# Side-chain changes in a minibinder against a Chloroflexota ASCH domain-containing protein

The target is an ASCH domain-containing protein from Chloroflexota.

Target sequence: MKALSMKQPWAWLVCVGIKDTENRYWHLRAGLPRRIYVHTSKTIDREAFAWLVGHIPKDILAKAMVNGVPNAGMFITGAIIGEVDLVSCKFRGEGLNANLFSIWHMLGQWGFKLANPVLYDKPIPCKGKLSFFEPDIHSG

Starting binder sequence: MIKKGENYKILRISIKKLPDGRIRYINKIYYWSKDGTTILTFDEIYDPKTDTRVMTVKIKFIPK

Co-folded model of the target and the binder:
């Protein structure tokens, strides 16, 4: 099973089932559905929190951020934190009705529909690589 | 380093080297809207032994 790197907090939002779409500038024509490890890249997307404040209802944001501390809102980097299915892939083009797309699907990007998220109790420290990669988690 | 956007700013509050070699960062985001100000406080610990960070966030809303 391959891994895909995502910045926090997006990786956490995927694994807890709040974020239902993963955005990329590339697509997959074959091999969907597939299950992936969700790896947290070493960089935190702090500006993402400003976007969340501006676009997500405050009660939902508070549950995601406050109720997650210390049990589920801790954001770790450089680790595999869970799993999710990539179900399908579609492009969100300009001029299309925004109501046809998830709030998590960004304009001008390929959106991978997500299903069956799992957040692990214990993250697995692991270096990331570009694109899909085989994580080095079986040595030892 | 401070970053600023249209309706928010990010401030670095402190950086401390812990006795065990980990580094603690405190950052804040201030977000302004018509309804008030949202303050996010980030408490991050970097562990160089594992090259990982653990971050917690607290959210406070101050209505206008």
């Amino acid at each position: 099973m391959k891994a895909l790197s995502m910045k926090q907090p997006w990786a956490w939002l995927v694994c807890v089932g709040i974020k239902d779409t993963e955005n990329r500038y590339w697509h997959l024509r074959a091999g969907l559905p597939r299950r992936i490890y969700v790896h947290t890249s070493k960089t935190i997307d702090r500006e993402a929190f400003a976007w969340l404040v501006g676009h997500i209802p405050k009660d939902i944001l508070a549950k995601a951020m406050v109720n997650g501390v210390p049990n589920a809102g801790m954001f770790i980097t450089g680790a595999i934190i869970g799993e999710v299915d990539l179900v399908s892939c579609k492009f969100r083009g300009e001029g299309l009705n925004a109501n046809l797309f998830s709030i998590w699907h960004m304009l001008g990007q390929w959106g991978f529909k997500l299903a069956n998220p799992v957040l692990y109790d214990k993250p697995i420290p692991c270096k990331g690589k570009l694109s899909f990669f085989e994580p080095d988690i079986h040595s030892g | 380093m401070i970053k600023k956007g249209e309706n928010y700013k990010i401030l670095r509050i402190s950086i401390k080297k812990l006795p065990d070699g980990r580094i603690r960062y405190i950052n804040k985001i201030y977000y302004w809207s018509k309804d008030g100000t949202t303050i996010l406080t980030f408490d991050e610990i970097y562990d160089p032994k594992t090259d990982t960070r653990v971050m917690t966030v607290k959210i406070k809303f101050i209505p206008k």

All structures and binding effects described here are computed, not measured at the bench.

## 1. T56I

The binder's T56, on strand 5, rests against the target's M74. After T56I, predicted binding is on par with that of the starting design, which remains the current lead. Isoleucine touches the same methionine and finds no further partner, so its extra hydrophobic surface seems to add little.

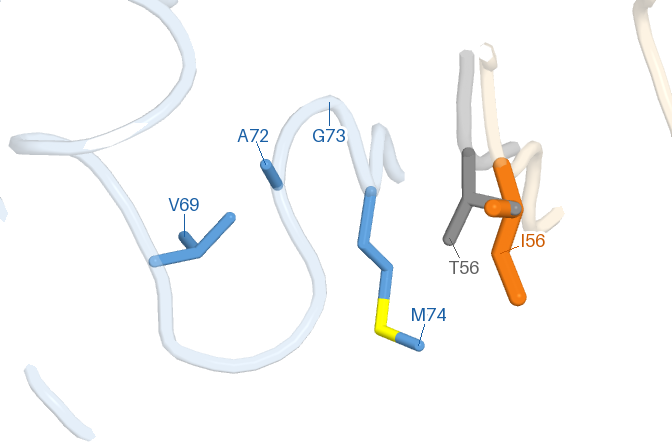
T56I near target A72 and M74, with the old side chain in gray, the new one in orange and target residues in blue. Here and below, any dashes link polar atoms that lie close in one sampled model; the discussion ignores those that don't recur across predictions.

## 2. T38V

On strand 4, binder T38 touches target V53. Following T38V, the modelled complex binds about as well as before, and the change is not kept. Valine, similar to threonine in shape, still meets V53. Contacts are both gained and lost elsewhere and may offset one another.

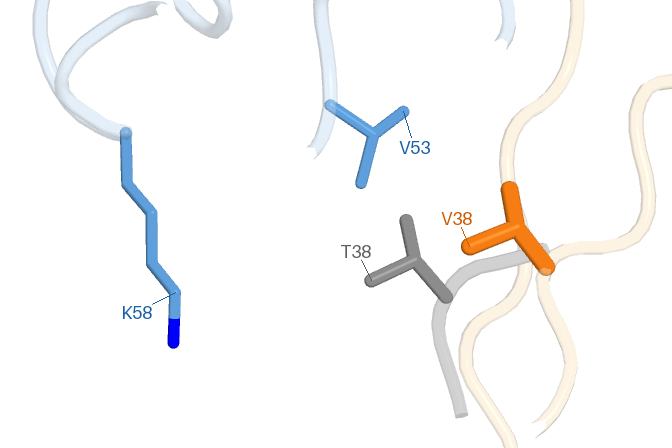
T38V beside target V53 and K58.

## 3. R53W

Binder R53, on strand 5, lies against target I44 and T77, hydrogen bonds to T77 through its backbone, and sits near the positively charged target R46. The predicted effect of R53W on binding is an improvement, making this variant the current lead. Tryptophan preserves the packing and hydrogen bonds, and binder E44 now settles against R46. The likely benefit is relief of repulsion between the two arginines while I44 stays covered.

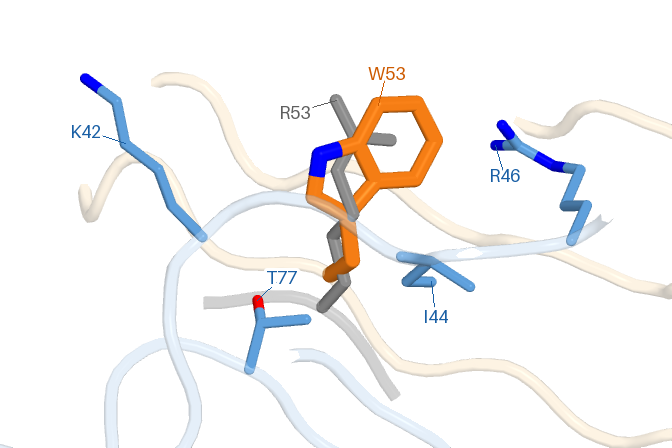
R53W among target I44, R46 and T77.

## 4. K9I + I59M

Binder K9, on strand 2, has no steady target contact, while I59, on strand 5, touches the target's helical residues L61 and M65. Together, K9I + I59M bring a predicted gain in binding, and both join the current lead. I9 has no steady partner either, but M59 reaches target A62 as well, and binder L40 now meets M65. Flexible methionine may fit this hydrophobic surface better, though neither change can be credited alone.

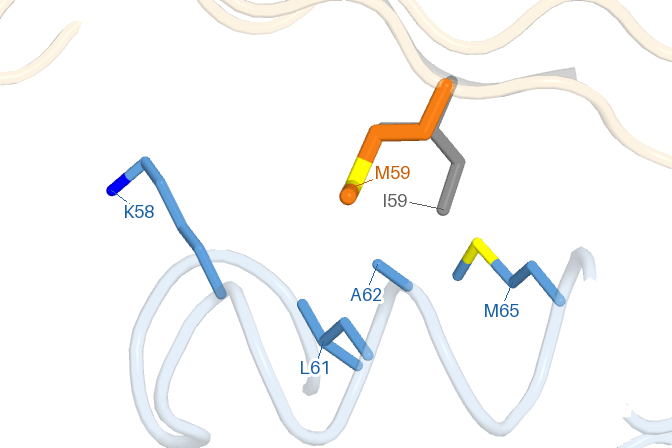
I59M beside target L61, A62 and M65.

## 5. L40K

Binder L40, on strand 4, sits against target F49, V53 and M65. Predicted binding after L40K is far worse than that of the current lead. No reliable bound arrangement emerges, probably because burying a charge in this hydrophobic patch strips it of water without offering a partner.

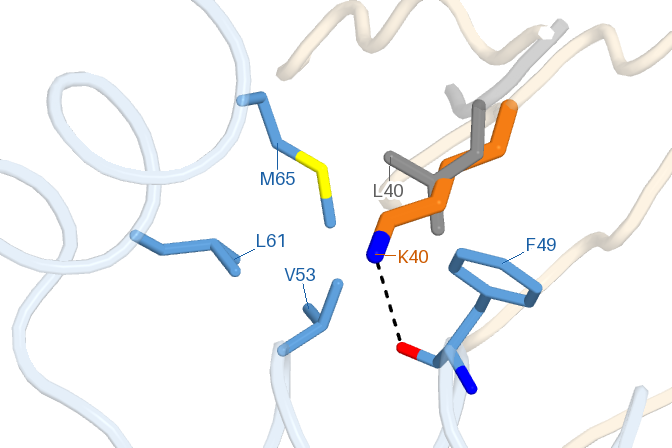
L40K with target F49, V53, L61 and M65.

## 6. L40F

This variant replaces the same leucine, which contacts target F49, V53 and M65, with an aromatic residue. Following L40F, the modelled complex shows impaired binding, so leucine stays. Phenylalanine keeps those partners, but binder Y31 loses touch with target G54. The larger, stiffer ring may crowd the site.

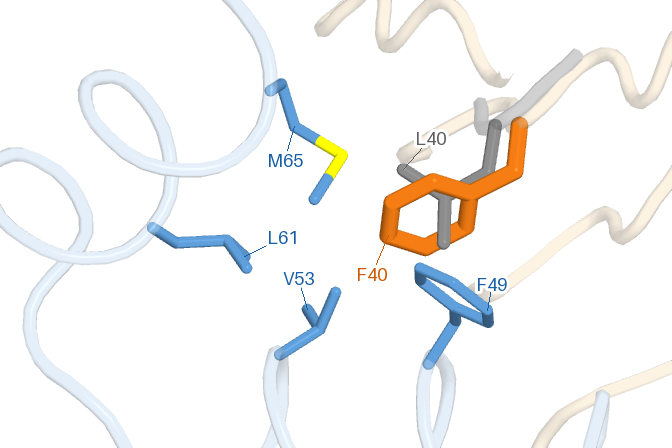
L40F with target F49, V53, L61 and M65.

## 7. K3F

In the current lead, K3 on strand 1 lies against target E47 and forms a salt bridge with it. The computed effect of K3F is a reduction in binding, and lysine is retained. Phenylalanine makes no lasting target contact, which suggests that a useful charge pair is lost with little in return.

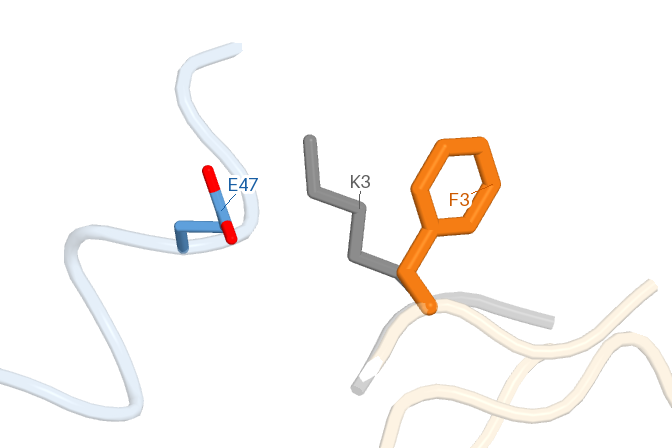
K3F near target E47.

## 8. E44Y + T56Y

Binder E44, on strand 4, forms a salt bridge with target R46, and binder T56 touches target A72 in the current lead. E44Y + T56Y bring a large predicted loss of binding, and neither is kept. The complex is too uncertain to assign new contacts. Removing the charge opposite R46 is a plausible cause, but bulk at position 56 may contribute.

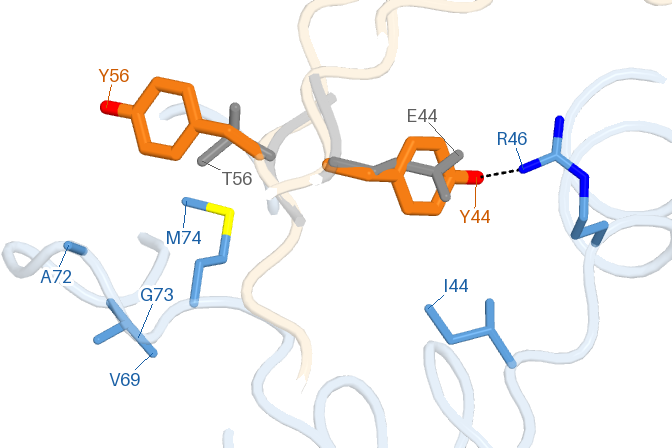
E44Y + T56Y with target residues including R46, A72 and M74.

## 9. F61E

Binder F61, on strand 5, leans on target K58. After F61E, predicted binding roughly matches that of the current lead, which keeps its phenylalanine. Glutamate also touches K58, but without a salt bridge. The ring appears dispensable here, and a nearby opposite charge does not guarantee a gain.

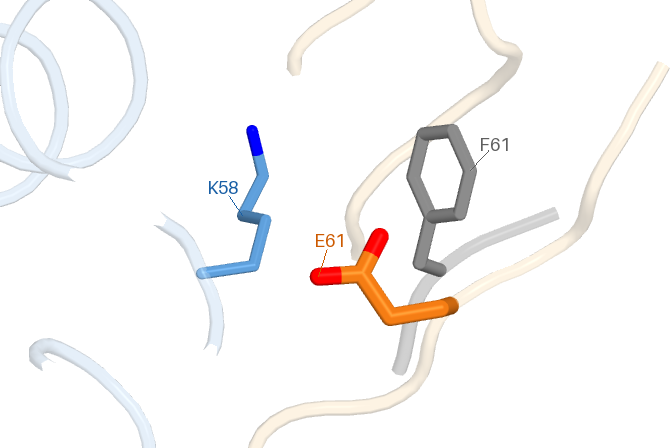
F61E beside target K58.

## 10. W32F + W53R

Binder W32, on strand 3, has no steady target partner, whereas W53 covers target I44 and T77. Following W32F + W53R, the complex is predicted to bind less well, so both tryptophans stay. Arginine keeps the packing and backbone hydrogen bonds but again puts positive charge near target R46, against which binder E44 no longer packs. Renewed repulsion would agree with variant 3, although W32F may share responsibility.

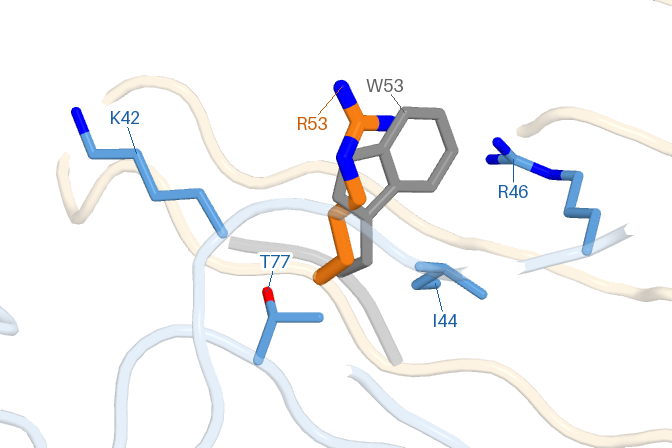
W53R among target I44, R46 and T77.

## 11. Y8H + E44D

Binder Y8, on strand 2, hydrogen bonds to target E47 and lies against E47 and A50, while binder E44 pairs with target R46. Judged against the current lead, the predicted effect of Y8H + E44D is reduced binding, and the pair is dropped. The hydrogen bond and salt bridge survive, but the smaller side chains no longer pack against E47 and R46. Looser packing at either site could explain the result.

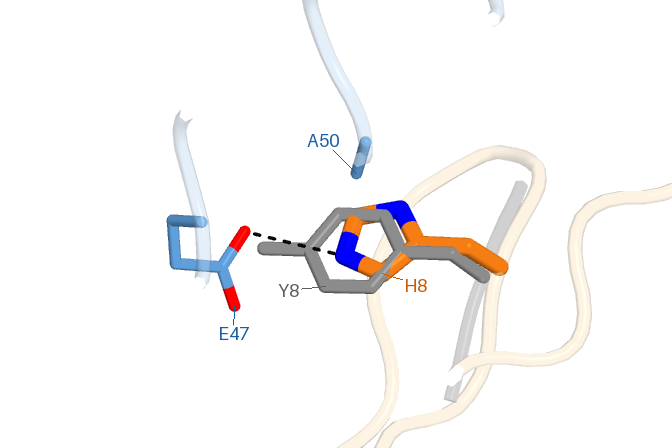
Y8H beside target E47 and A50.

## 12. F42Y + M59A

Binder F42, on strand 4, touches target F49, and binder M59 spans target L61, A62 and M65. The computed consequence of F42Y + M59A is a large loss of binding, and the current lead stands. Tyrosine keeps F49, reaches target R46 and hydrogen bonds to its backbone, while alanine retains only M65. Uncovering the target helix may outweigh the new bond, though the tyrosine could carry a cost of its own.

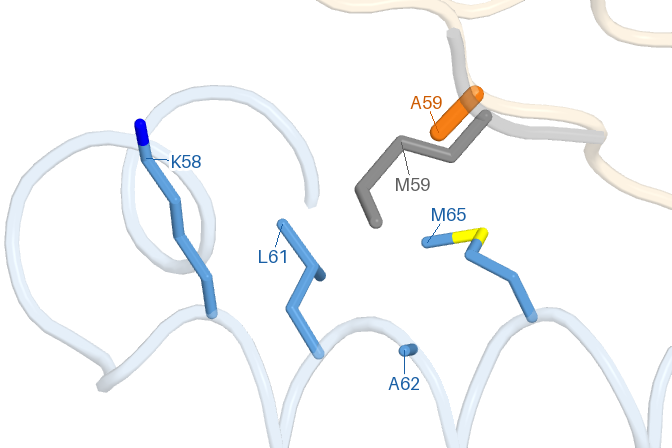
M59A beside target L61, A62 and M65.

## 13. E44K

This change reverses the charge of binder E44, the salt-bridge partner of target R46. Predicted binding after E44K is far worse than that of the current lead, and the binder cannot be placed with confidence. An attraction to R46 has probably become a repulsion.

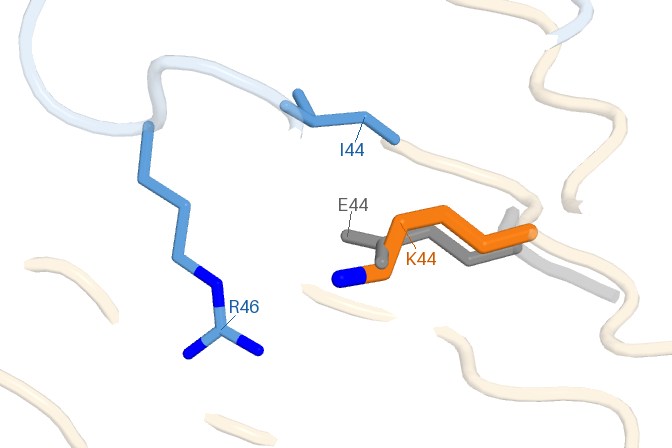
E44K near target I44 and R46.

## 14. T56I + F61Y

Binder T56 and F61 touch target A72 and K58, respectively. Following T56I + F61Y, the modelled complex shows greatly impaired binding, and neither change is adopted. I56 contacts target P70 instead, while Y61 stays on K58. Binder M55 loses its backbone hydrogen bond with target F75, and binder L40 and F42 part from target M65 and F49. Strand 5 may have shifted. T56I alone is neutral in the starting design, so the cause could be F61Y, the combination or the altered background.

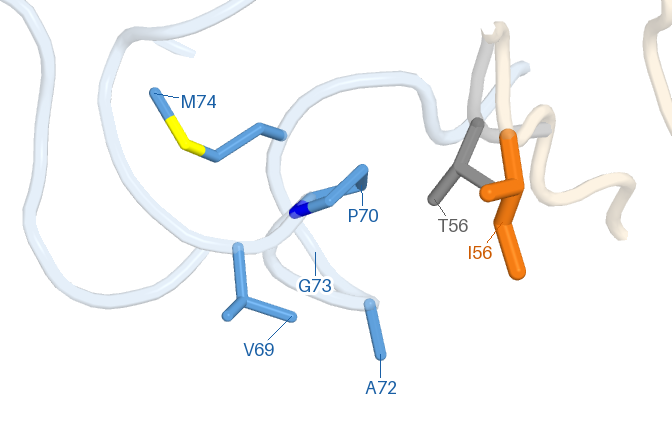
T56I near target P70, A72 and M74.

## 15. E44L

Here binder E44, which both packs and pairs with target R46, becomes an uncharged residue of similar size. The predicted effect of E44L is a large reduction in binding, so glutamate stays. The model yields no dependable complex. Since leucine adds no repelling charge, losing the salt bridge is probably costly in itself.

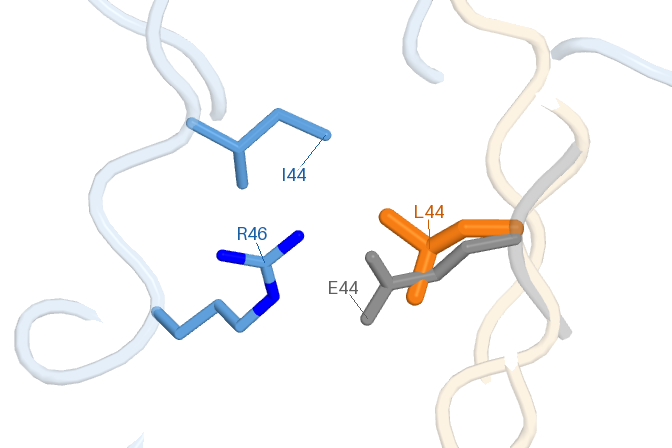
E44L laid onto the earlier design's pose, with target I44 and R46.

## 16. Y31W

Binder Y31, on strand 3, lies across the target's helical residues A50, V53 and G54. Y31W brings a predicted loss of binding and is not kept. Tryptophan touches the same residues, so the contacts do not explain the difference.

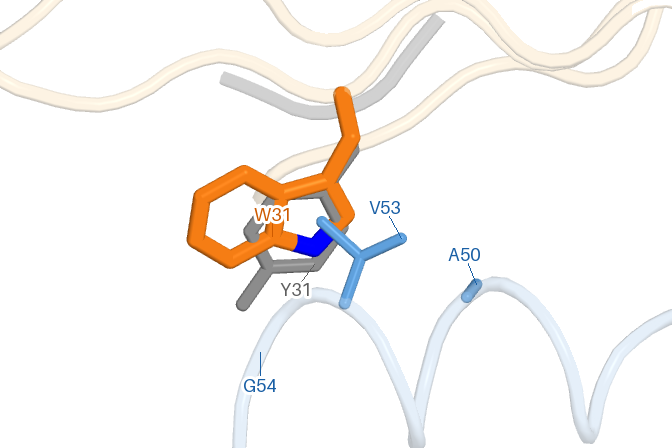
Y31W beside target A50, V53 and G54.

## 17. I10T

Binder I10, on strand 2, only grazes target R46 and E47. After I10T, predicted binding is worse than that of the current lead, which keeps isoleucine. Threonine has no steady target contact. The larger, nonpolar side chain may help shelter the nearby charge pairs or support the binder's sheet.

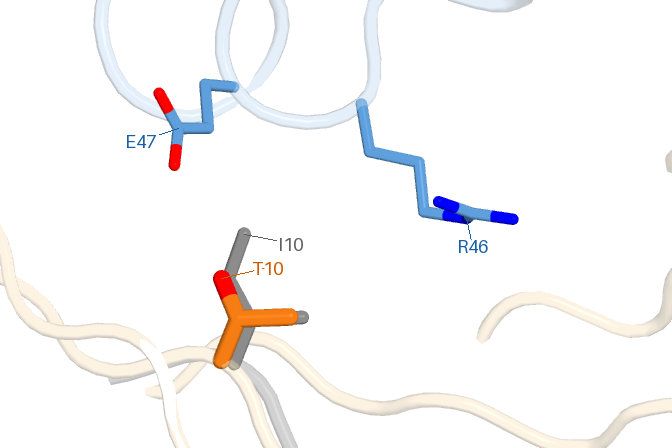
I10T near target R46 and E47.

## 18. F42L

The ring of binder F42 rests on target F49. Following F42L, the modelled complex shows improved binding, and this variant becomes the current lead. Leucine contacts target R46 instead, binder T56 regains target M74, and binder M59 loses target M65. A smaller side chain may let the sheet seat more comfortably, though the contacts alone do not settle the reason.

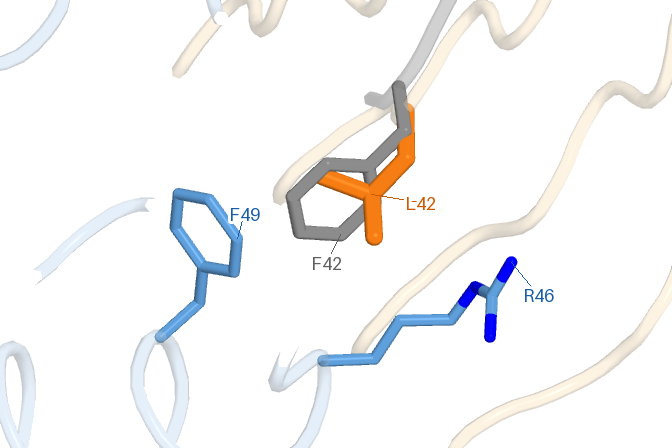
F42L beside target R46 and F49.

## What this target wants from a binder

The best design overall carries K9I + F42L + R53W + I59M, and its predicted binding is far better than that of the starting design.

Final binder sequence: MIKKGENYIILRISIKKLPDGRIRYINKIYYWSKDGTTILTLDEIYDPKTDTWVMTVKMKFIPK

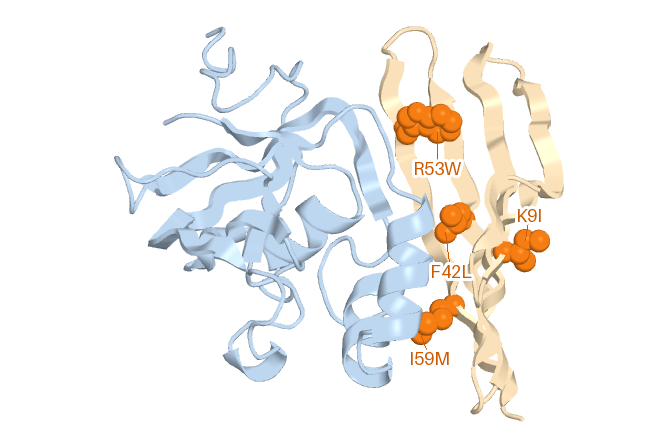
The whole final complex, with the target in pale blue, the binder in pale orange and the side chains that differ from the start as orange spheres.

The predictions favor a binder that complements the charge of target R46. That means glutamate at binder position 44 and an uncharged residue such as tryptophan at 53, with positive charge avoided at both. Binder K3, Y8 and I10 are worth keeping around target E47, although K3's salt bridge is absent from the final model and Y8 is changed only alongside E44.

They also favor hydrophobic side chains of the appropriate size against the target's helices: leucine at binder positions 40 and 42, tyrosine at 31 and, on the evidence of paired changes, methionine at 59. Larger aromatics at 31, 40 and 42 are predicted to bind less well, and lysine at 40 much less well.

In the final model, binder W53, M55 and V57 form backbone hydrogen bonds with target T77, F75 and G73, a pairing that appears worth preserving. Binder positions 38, 56 and 61 each tolerate a single change without predicted gain, but both paired variants involving 56 fare far worse, so tolerance needs rechecking in each new combination.